# Design review: an antibody Fv against a RelE/StbE family toxin

The target was a bacterial addiction module toxin of the RelE/StbE family.

Target sequence: MAWSIEFTPRAAKSFRKLDKPVQKQISKFLREVAELDDPRVRGKGLVADKSGLWRWRVGDYRVIVSILDEAVVVNVIDVGHRRNIYL

Starting Fv, numbered sequentially along each chain: VH: QVQLVQSGAEVKETGESLNISCKVSGNTYNVLDISWVRQMPGNGLEWMGRIRDMLDEINYRPSFQGHVTISADKSTSTAYLQWRSLKASDTAMYYCAREMFTYNISKRKYDISVIWGQGTMVTVSS VL: EIVMTQSPLTLPVTPGAPASISCRSSQSLLFGKRNNMLDWYLQKPGQSPQLLIYLASRRASGVPDRFSGSGSGTDFTLKISRVEAEDVGVYYCMQSLKGYDFGQGTRLEIK

This is the structural model for those sequences.
């Protein structure tokens, strides 16, 4: 697995509050992303961002990331129900 | 201030079971991403496997698959390396390690480090 | 698994002199367009390993700038511009493209 997946403290806290099936769904998605040459290709449904952030849709949830090419890291910044995440 | 503190040295006989631990201290909410590394006496380093507990993922070097078990307990922030039946060739130093990625605002870039445990010496006699 | 081959295996160096360690991989470590998934570690006598260089050329936090890494694909080099007594130990290259594989190590000694 070439990309590292990191969570900010906020994102980790939010992730732990999700139901276990949702955690499993998001974890499976993140593992798939970590195998890609460019994780941005999984960005279907993303709104063009203004700050260099990327938004992925996983079921009813959104995952907000920054992609750190110089460290080969996908940094999960926020996770939450798509109606509760603002950009 | 993240530290990896390993359990103490072990002296065992072939066929015995063993569980050694790696406790992560510090403020590590995203944090049971732990690799285990073996160093046999007089030899180099050998990666054994990695657990990423947040991602519900465990990966093994094929030569260790089935011989050791890697696990974690999130409630105690502790990773484990376990043998069901030790062999004399399991005599080695065992390290746990974790990558740390920290954004440095003043440098405007990530600082990267790897934190290693102090090692656990395991001696297995026949 | 990727075979990592270091040379030399033992490197005696006069204090203040430069040192160079070669690492060759059995397959390309390039990921995507530009990331060579090759790290360098130092294990000082009696200590746990420590990261020196990641992604072939980037110094880890706190590593002195006398250490530099270069190379791409299958051929990589660690250089120390002026060896100090504290640099004694075993240097390992490690691939991080698919799992992790270490080289056999290069023992740096002061002569």
């Amino acid at each position: 697995m070439a990309w590292s997946i990191e969570f900010t403290p906020r994102a980790a806290k939010s992730f732990r509050k999700l139901d276990k099936p949702v955690q499993k769904q998001i974890s499976k998605f993140l593992r798939e992303v970590a195998e890609l040459d460019d994780p941005r290709v999984r960005g279907k449904g993303l709104v063009a961002d203004k700050s260099g952030l990327w938004r992925w849709r996983v079921g009813d949830y959104r995952v907000i990331v920054s992609i750190l090419d110089e460290a080969v890291v996908v940094n999960v910044i926020d996770v939450g129900h798509r109606r509760n995440i603002y950009l | 201030q993240v530290q990896l503190v390993q359990s103490g040295a072990e002296v065992k006989e072939t066929g015995e079971s063993l569980n050694i631990s790696c406790k992560v201290s510090g403020n590590t909410y995203n944090v049971l991403d732990i690799s285990w590394v073996r160093q046999m006496p007089g030899n180099g380093l050998e990666w054994m496997g990695r657990i990423r507990d947040m991602l519900d993922e465990i990966n093994y070097r094929p030569s260790f698959q089935g011989h050791v078990t890697i696990s974690a307990d999130k409630s105690t922030s502790t990773a484990y390396l376990q043998w069901r039946s030790l062999k004399a060739s399991d005599t080695a130093m065992y390290y746990c390690a974790r990558e740390m990625f920290t954004y440095n605002i003043s440098k405007r870039k990530y600082d990267i480090s790897v934190i290693w445990g102090q090692g656990t010496m395991v001696t297995v006699s026949s | 698994e990727i075979v990592m081959t270091q040379s030399p295996l033992t490197l005696p160096v006069t204090p203040g002199a430069p040192a160079s360690i070669s690492c060759r991989s059995s397959q390309s470590l390039l990921f995507g367009k530009r990331n060579n998934m090759l790290d360098w570690y130092l294990q000082k006598p009696g200590q746990s390993p420590q990261l020196l260089i990641y992604l072939a050329s980037r110094r880890a936090s706190g590593v002195p700038d006398r250490f530099s890494g270069s190379g791409s694909g299958t051929d990589f080099t660690l250089k120390i511009s002026r060896v100090e007594a504290e640099d004694v130990g075993v240097y390992y290259c490690m691939q991080s493209l698919k799992g992790y594989d270490f080289g056999q190590g290069t023992r740096l000694e002061i002569k």

Every structure and outcome described here was computed, and nothing about binding was measured.

## Trial 1: heavy Y29D+M54Y

In the starting design, the first parent, heavy Y29 lay against target R16. Heavy M54 sat among target F7, A12 and F15, with a backbone hydrogen bond to target S27. The double substitution ranked far worse and was dropped. The variant could not be placed reliably on the target, so its contacts were unknown. Either the loss of the ring at heavy 29 or a poor fit of tyrosine at heavy 54 could have been responsible.

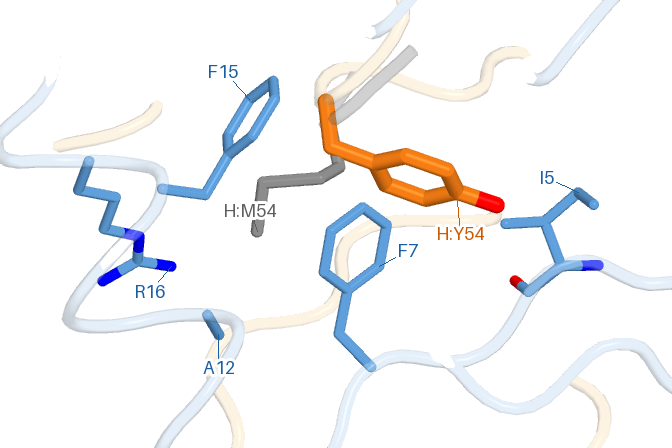
Heavy M54Y overlaid on the parent's pose, with the old side chain in gray, the new one in orange and target I5, F7, A12, F15 and R16 in blue. The close-ups each come from a single predicted structure, whose polar contacts are dashed; the text counts only contacts that most of the models share.

## Trial 2: heavy M54Y + light N35K

The same tyrosine was paired with a lysine in place of light N35, which hydrogen-bonded to the backbone of target D69 and touched target V72. The predicted effect was strongly negative, again without a trustworthy pose. Sharing heavy M54Y with trial 1 cast suspicion on putting a rigid, polar-tipped ring where a flexible methionine had fitted, although neither trial isolated it.

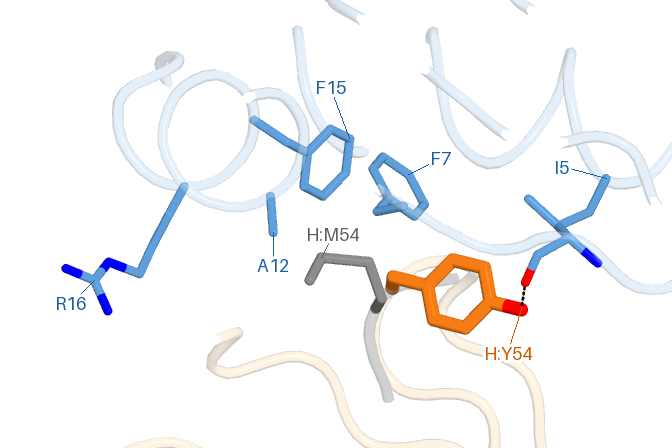
Heavy M54Y with target I5, F7, A12, F15 and R16.

## Trial 3: heavy N30Y + light R58T

Heavy N30 only grazed target A12 and R16. Light R58 lay against target E70, forming a salt bridge with it and a hydrogen bond to its backbone. This variant ranked far below the parent, and its placement was uncertain. Threonine could not have kept the salt bridge, and tyrosine may have crowded the target helix, but the two effects could not be separated.

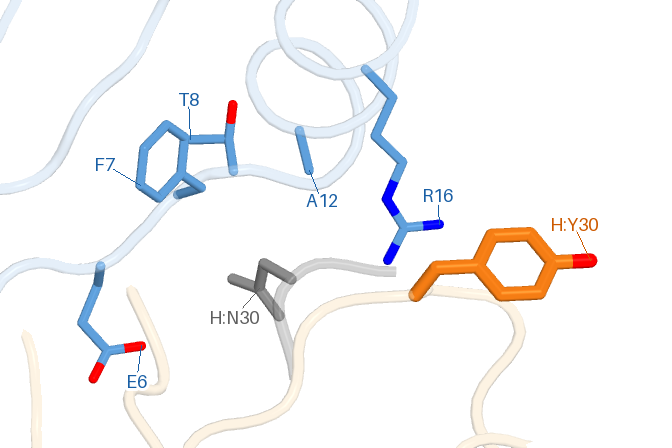
Heavy N30Y overlaid on the parent's pose, with target E6, F7, T8, A12 and R16.

## Trial 4: light R58K+G99P

Light R58, the partner of target E70, became lysine, while light G99 in CDR-L3, which had no lasting target contact, became proline. The pair ranked better and became the parent. Light K58 only brushed target E70, and light P99 stayed off the target. The gains appeared across the interface: heavy Y29 met target P9, heavy D53 formed a salt bridge with target R16, and heavy L55 leaned on target R31. Proline may have stiffened its loop, or a looser hold on target E70 may have let the Fv settle differently.

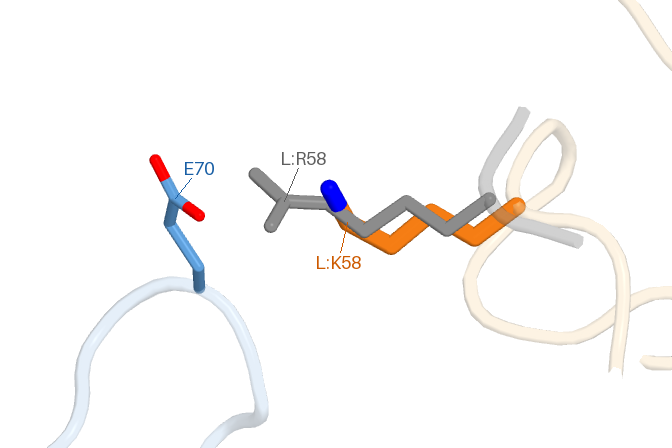
Light R58K with target E70.

## Trial 5: heavy R52K+L55D

Both substitutions fell in CDR-H2. Heavy R52 touched target M1, and heavy L55 nestled against target I5, L30 and R31, with a backbone hydrogen bond to the last. The ranking fell sharply, and no dependable pose emerged. Placing aspartate's charge against hydrophobic side chains seemed the likelier cause, because it would shed water without a full replacement, though the lysine may have contributed.

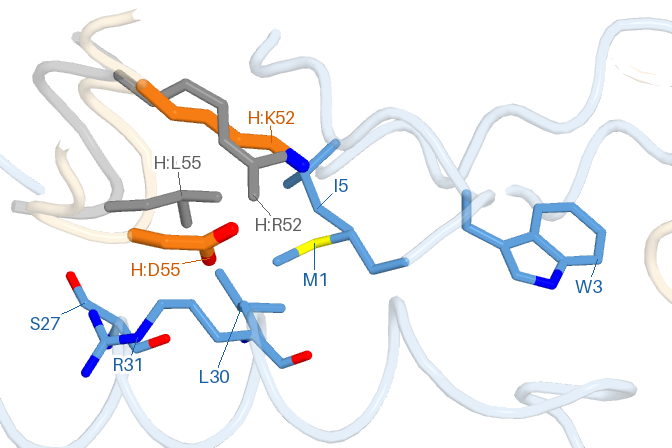
Heavy R52K+L55D overlaid on the parent's pose, with target M1, W3, I5, S27, L30 and R31.

## Trial 6: heavy Y29P + light L55M

Heavy Y29 now rested on target P9, and light L55 covered target A71 and V72. Replacing them had a large negative predicted effect. Light M55 kept both contacts, whereas heavy P29 held none. Heavy M54, Y103 and Y110 also lost contact with target R16, L68 and A71, respectively. That pattern pointed tentatively to the proline, which removed an aromatic ring and may have distorted CDR-H1.

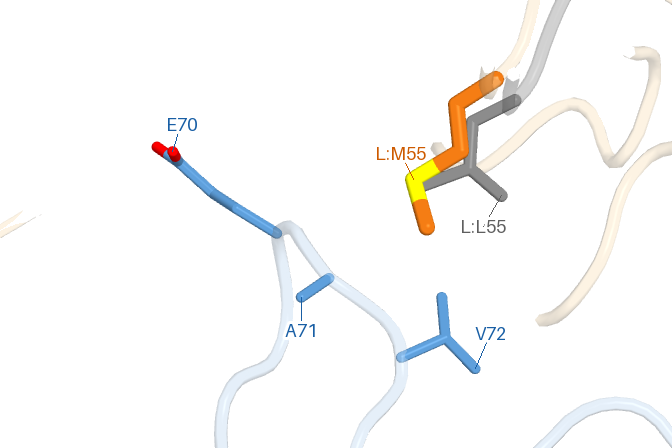
Light L55M with target E70, A71 and V72.

## Trial 7: heavy Y110L + light K58R

Heavy Y110 in CDR-H3 spanned target L68, A71 and V73. Light K58, in marginal contact with target E70, returned to its original arginine. The variant ranked far worse and had no reliable placement. Since arginine had been compatible with the starting pose, the leucine was the stronger suspect, perhaps because it could not cover the surface that a broad ring had.

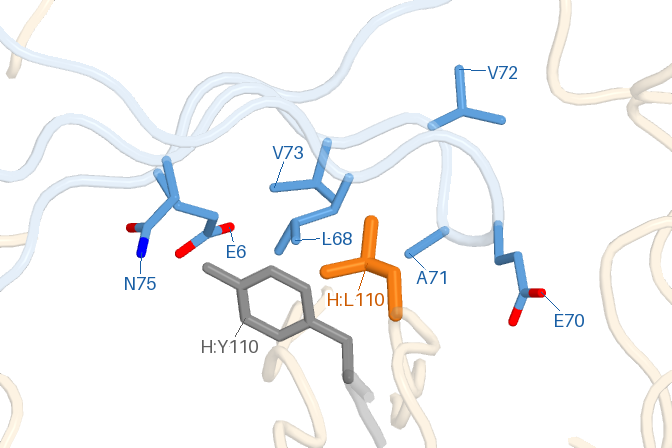
Heavy Y110L overlaid on the parent's pose, with target E6, L68, E70, A71, V72, V73 and N75.

## Trial 8: heavy M54W + light M37L

Heavy M54 contacted target F7, A12, F15 and R16, while light M37 touched target A2 and V72. Exchanging both methionines left the design ranked far worse. Heavy W54 kept the backbone hydrogen bond to target S27 but now lay against target M1, I5, F7, S27 and L30, and heavy L55 lost target I5 and L30. Light L37 retained only target A2.

The tryptophan appeared to have taken over its neighbour's site. New salt bridges, from heavy E57 to target R31 and from heavy R98 to target E6, did not rescue the variant.

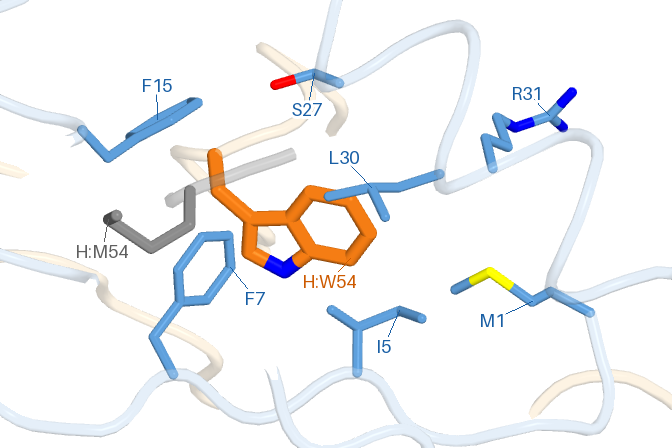
Heavy M54W with target M1, I5, F7, F15, S27, L30 and R31.

## Trial 9: heavy Y103V+R108H

Within CDR-H3, heavy Y103 leaned on target L68, and heavy R108 had no persistent target contact. The predicted effect was strongly negative, and the complex could not be modelled with confidence. The parent's contacts hardly explained so large a drop. One or both residues may have supported the shape of this long loop.

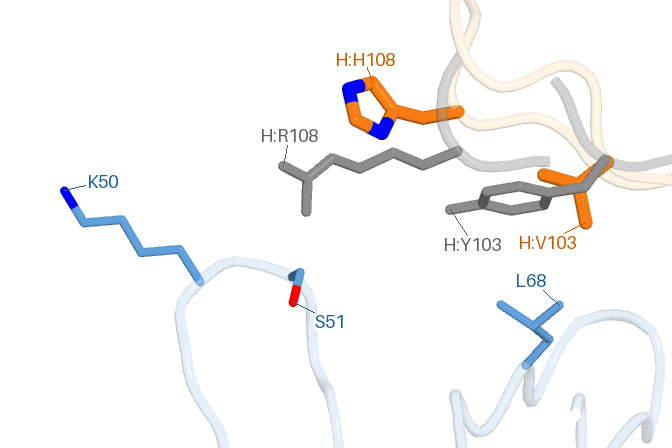
Heavy Y103V+R108H overlaid on the parent's pose, with target K50, S51 and L68.

## Trial 10: heavy I112Q + light L97R

Heavy I112 skimmed target A71, and light L97 skimmed target M1 and A2. With both made polar, the design ranked about level with the parent, which was retained. Heavy Q112 had no stable contact, and light R97 remained as marginal as the leucine. Light K58 gained a hydrogen bond to the backbone of target E70, while heavy Y103 lost target L68 and heavy Y110 lost target A71. Both substituted positions were probably exposed enough to accept polar groups.

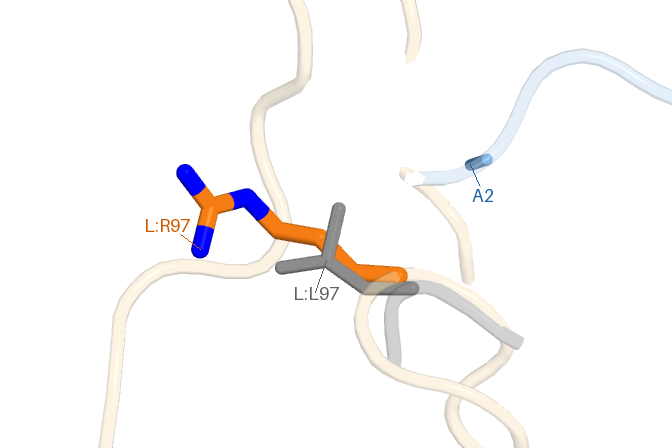
Light L97R with target A2.

## Trial 11: heavy R108Y + light F31D

Heavy R108 had no regular partner on the target, whereas light F31 in CDR-L1 sat among target A2, W3, L36, D37 and V72. This pair ranked far worse, with no credible pose to inspect. Aspartate would have stripped the ring from a largely hydrophobic patch and brought a like charge near target D37. That was a plausible cause, although heavy R108 had also been replaced in the large drop of trial 9.

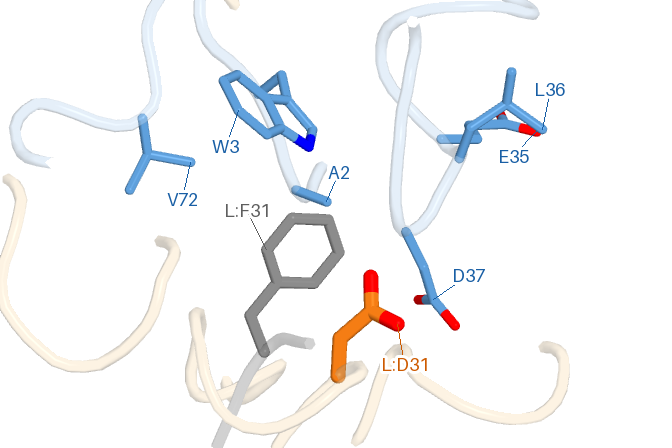
Light F31D with target A2, W3, E35, L36, D37 and V72.

## Trial 12: heavy I112Y + light F31L

Light F31, in the same patch, became leucine, and heavy I112, at the edge of target A71, became tyrosine. The predicted effect was negative. Light L31 kept target A2, W3 and D37 but no longer reached target L36 or V72, and heavy Y112 found no lasting contact. Light K58 gained a salt bridge to target E70, but heavy D53 lost its bridge to target R16, and heavy L55 and Y103 lost packing against target R31 and L68, respectively. Leucine seemed to offer suitable chemistry with too little reach.

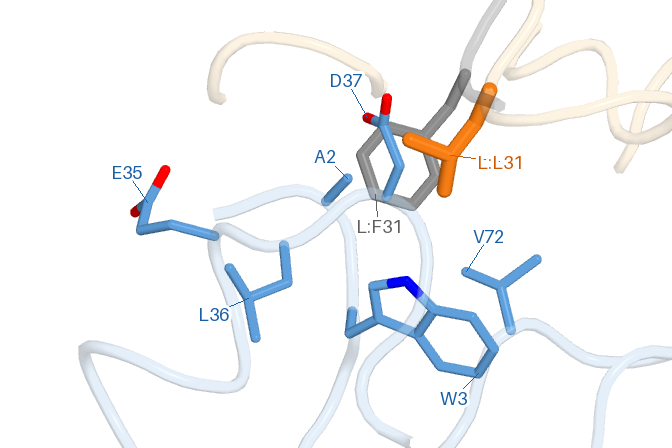
Light F31L with target A2, W3, E35, L36, D37 and V72.

## Trial 13: heavy N30V+E57S

Heavy N30 made only glancing contact with target R16, and heavy E57 lay along target R31. The variant ranked better and was carried forward as the parent. Heavy V30 had no consistent contact, and heavy S57 merely brushed target R31.

Heavy D56, however, gained a backbone hydrogen bond to target R31, and heavy E99 gained a hydrogen bond to target S4 while coming near the like-charged target E6. Heavy M54, F101 and Y103 lost contact with target R16, S4 and L68, respectively. The benefit was probably indirect, perhaps from the smaller serine letting CDR-H2 resettle, but neither substitution was tested alone.

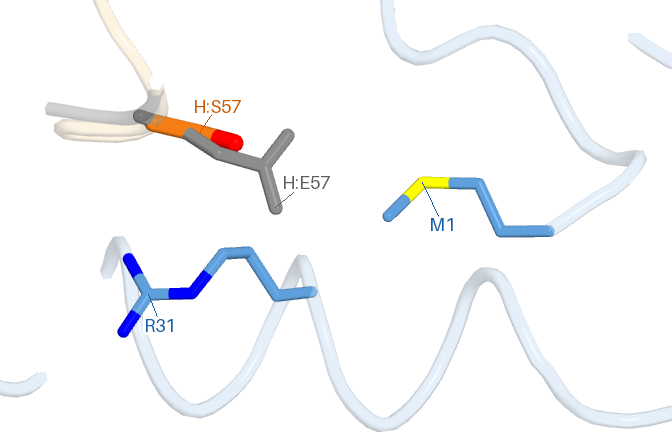
Heavy E57S with target M1 and R31.

## Trial 14: heavy R98K + light F31Y

Heavy R98 was just within reach of target E6, and light F31 now contacted target A2, W3, D37 and V72. These two conservative substitutions ranked worse. Heavy K98 lost touch with the target. Light Y31 lay against target M1, A2, W3 and V72, hydrogen-bonding to target W3 and the backbones of target M1, A2 and L36. Heavy V31 also picked up target F7.

The added contacts did not explain the result. Burying a hydroxyl may have cost more than its bonds returned, or heavy R98 may have braced the base of CDR-H3.

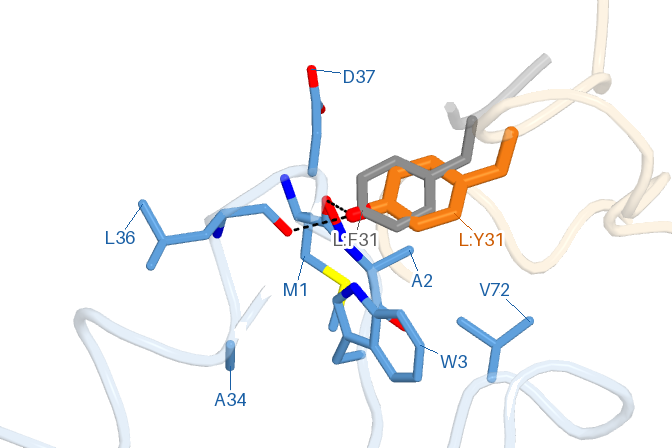
Light F31Y with target M1, A2, W3, A34, L36, D37 and V72.

## Trial 15: heavy F101T + light N35L

Heavy F101 lay across target E6, L68, V73 and N75 on the strands, and light N35 touched target V72. The predicted effect was large and negative. Heavy T101 only grazed target E6, L68 and V73, and light L35 scarcely reached target D69 and V72. Heavy V31 gained target F7, and heavy E99 was no longer close to target E6, but neither change compensated. Threonine was probably too small to cover the sheet, although light N35 had now been replaced in two heavy losses.

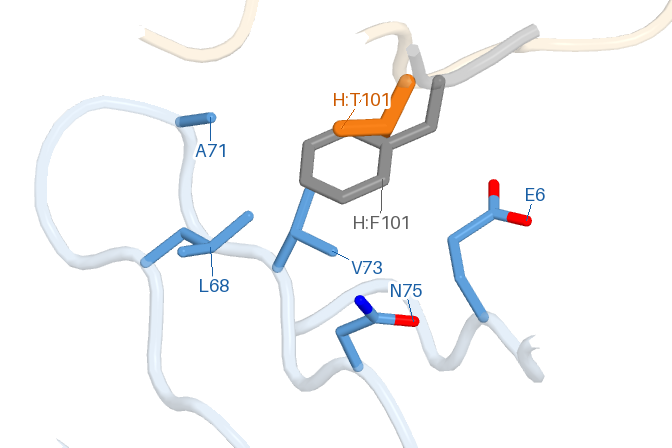
Heavy F101T with target E6, L68, A71, V73 and N75.

## Trial 16: heavy D53L+D56S

Heavy D53 formed a salt bridge with target R16. Heavy D56 formed another with target K24, alongside its backbone hydrogen bond to target R31. Without the two acids, the design ranked worse. Heavy L53 made no sustained contact, and heavy S56 only skimmed target S27 and R31. Heavy K74 was no longer near the like-charged target R16, but the lost charge pairing with this basic, helical face probably outweighed that relief.

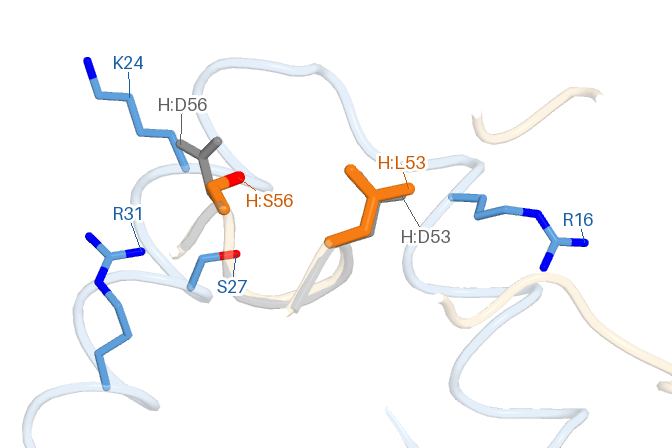
Heavy D53L+D56S with target R16, K24, S27 and R31.

## Trial 17: heavy E99R + light G32S

Heavy E99 hydrogen-bonded to target S4 and sat near the negative charge of target E6. Light G32 had no stable target contact. The predicted effect was positive, and both substitutions were kept. Heavy R99 only brushed target S4 and E6, while light S32 hydrogen-bonded to the backbone of target D37. Heavy Y103 regained target L68, and heavy Y110 settled against target E70 and A71. No salt bridge to target E6 appeared, so relief of repulsion, the serine's new bond, or both probably accounted for the gain.

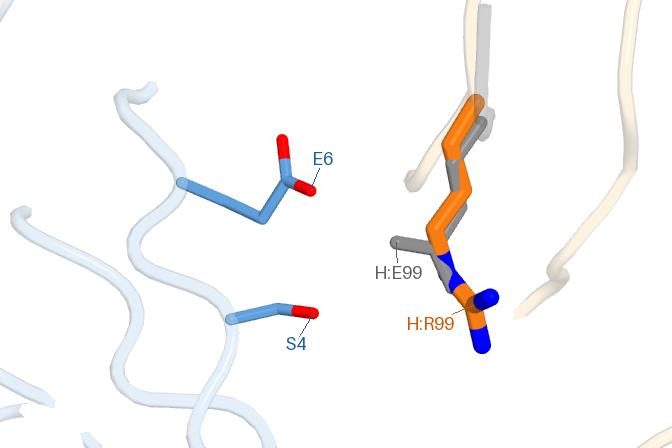
Heavy E99R with target S4 and E6.

## Heavy N30V+E57S+E99R + light G32S+R58K+G99P

The best design combined the substitutions of trials 4, 13 and 17. It ranked far better than the start, and its interface was predicted with confidence.

Final Fv: VH: QVQLVQSGAEVKETGESLNISCKVSGNTYVVLDISWVRQMPGNGLEWMGRIRDMLDSINYRPSFQGHVTISADKSTSTAYLQWRSLKASDTAMYYCARRMFTYNISKRKYDISVIWGQGTMVTVSS VL: EIVMTQSPLTLPVTPGAPASISCRSSQSLLFSKRNNMLDWYLQKPGQSPQLLIYLASKRASGVPDRFSGSGSGTDFTLKISRVEAEDVGVYYCMQSLKPYDFGQGTRLEIK

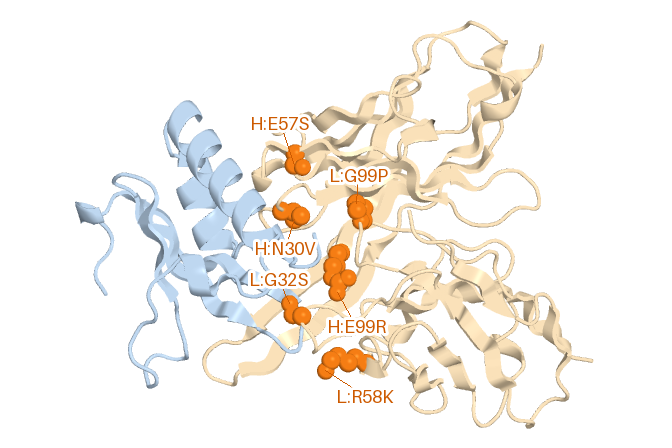
The whole final complex, with the target in pale blue, the binder in pale orange and the side chains that differ from the start as orange spheres.

Because substitutions always came in pairs, preferences at single positions remained inferences. On the target's helical side, the predictions favored a flexible hydrophobic residue, heavy M54, against target F7, A12 and F15, and an aliphatic one, heavy L55, against target I5 and L30. They also favored keeping the flanking acids, heavy D53 and D56, with the former paired to target R16.

Across the strands, they favored aromatic rings at heavy F101, Y103 and Y110, which together covered target L68, A71, V73 and their neighbours. Phenylalanine was preferred at light 31, against target A2, W3 and V72. Light N35, M37 and L55 completed the cover of target V72, while the small polar light S32 and N35 bonded to the backbones of target D37 and D69.

The predictions disfavored variants with acids in the hydrophobic patches, large rings at heavy 54, smaller replacements for the contacting aromatics, including heavy Y29, or tyrosine at light 31. They favored leaving that core intact and adjusting its edges, with a small residue at heavy 57, lysine at light 58 alongside proline at light 99, and no acid at heavy 99 facing target E6.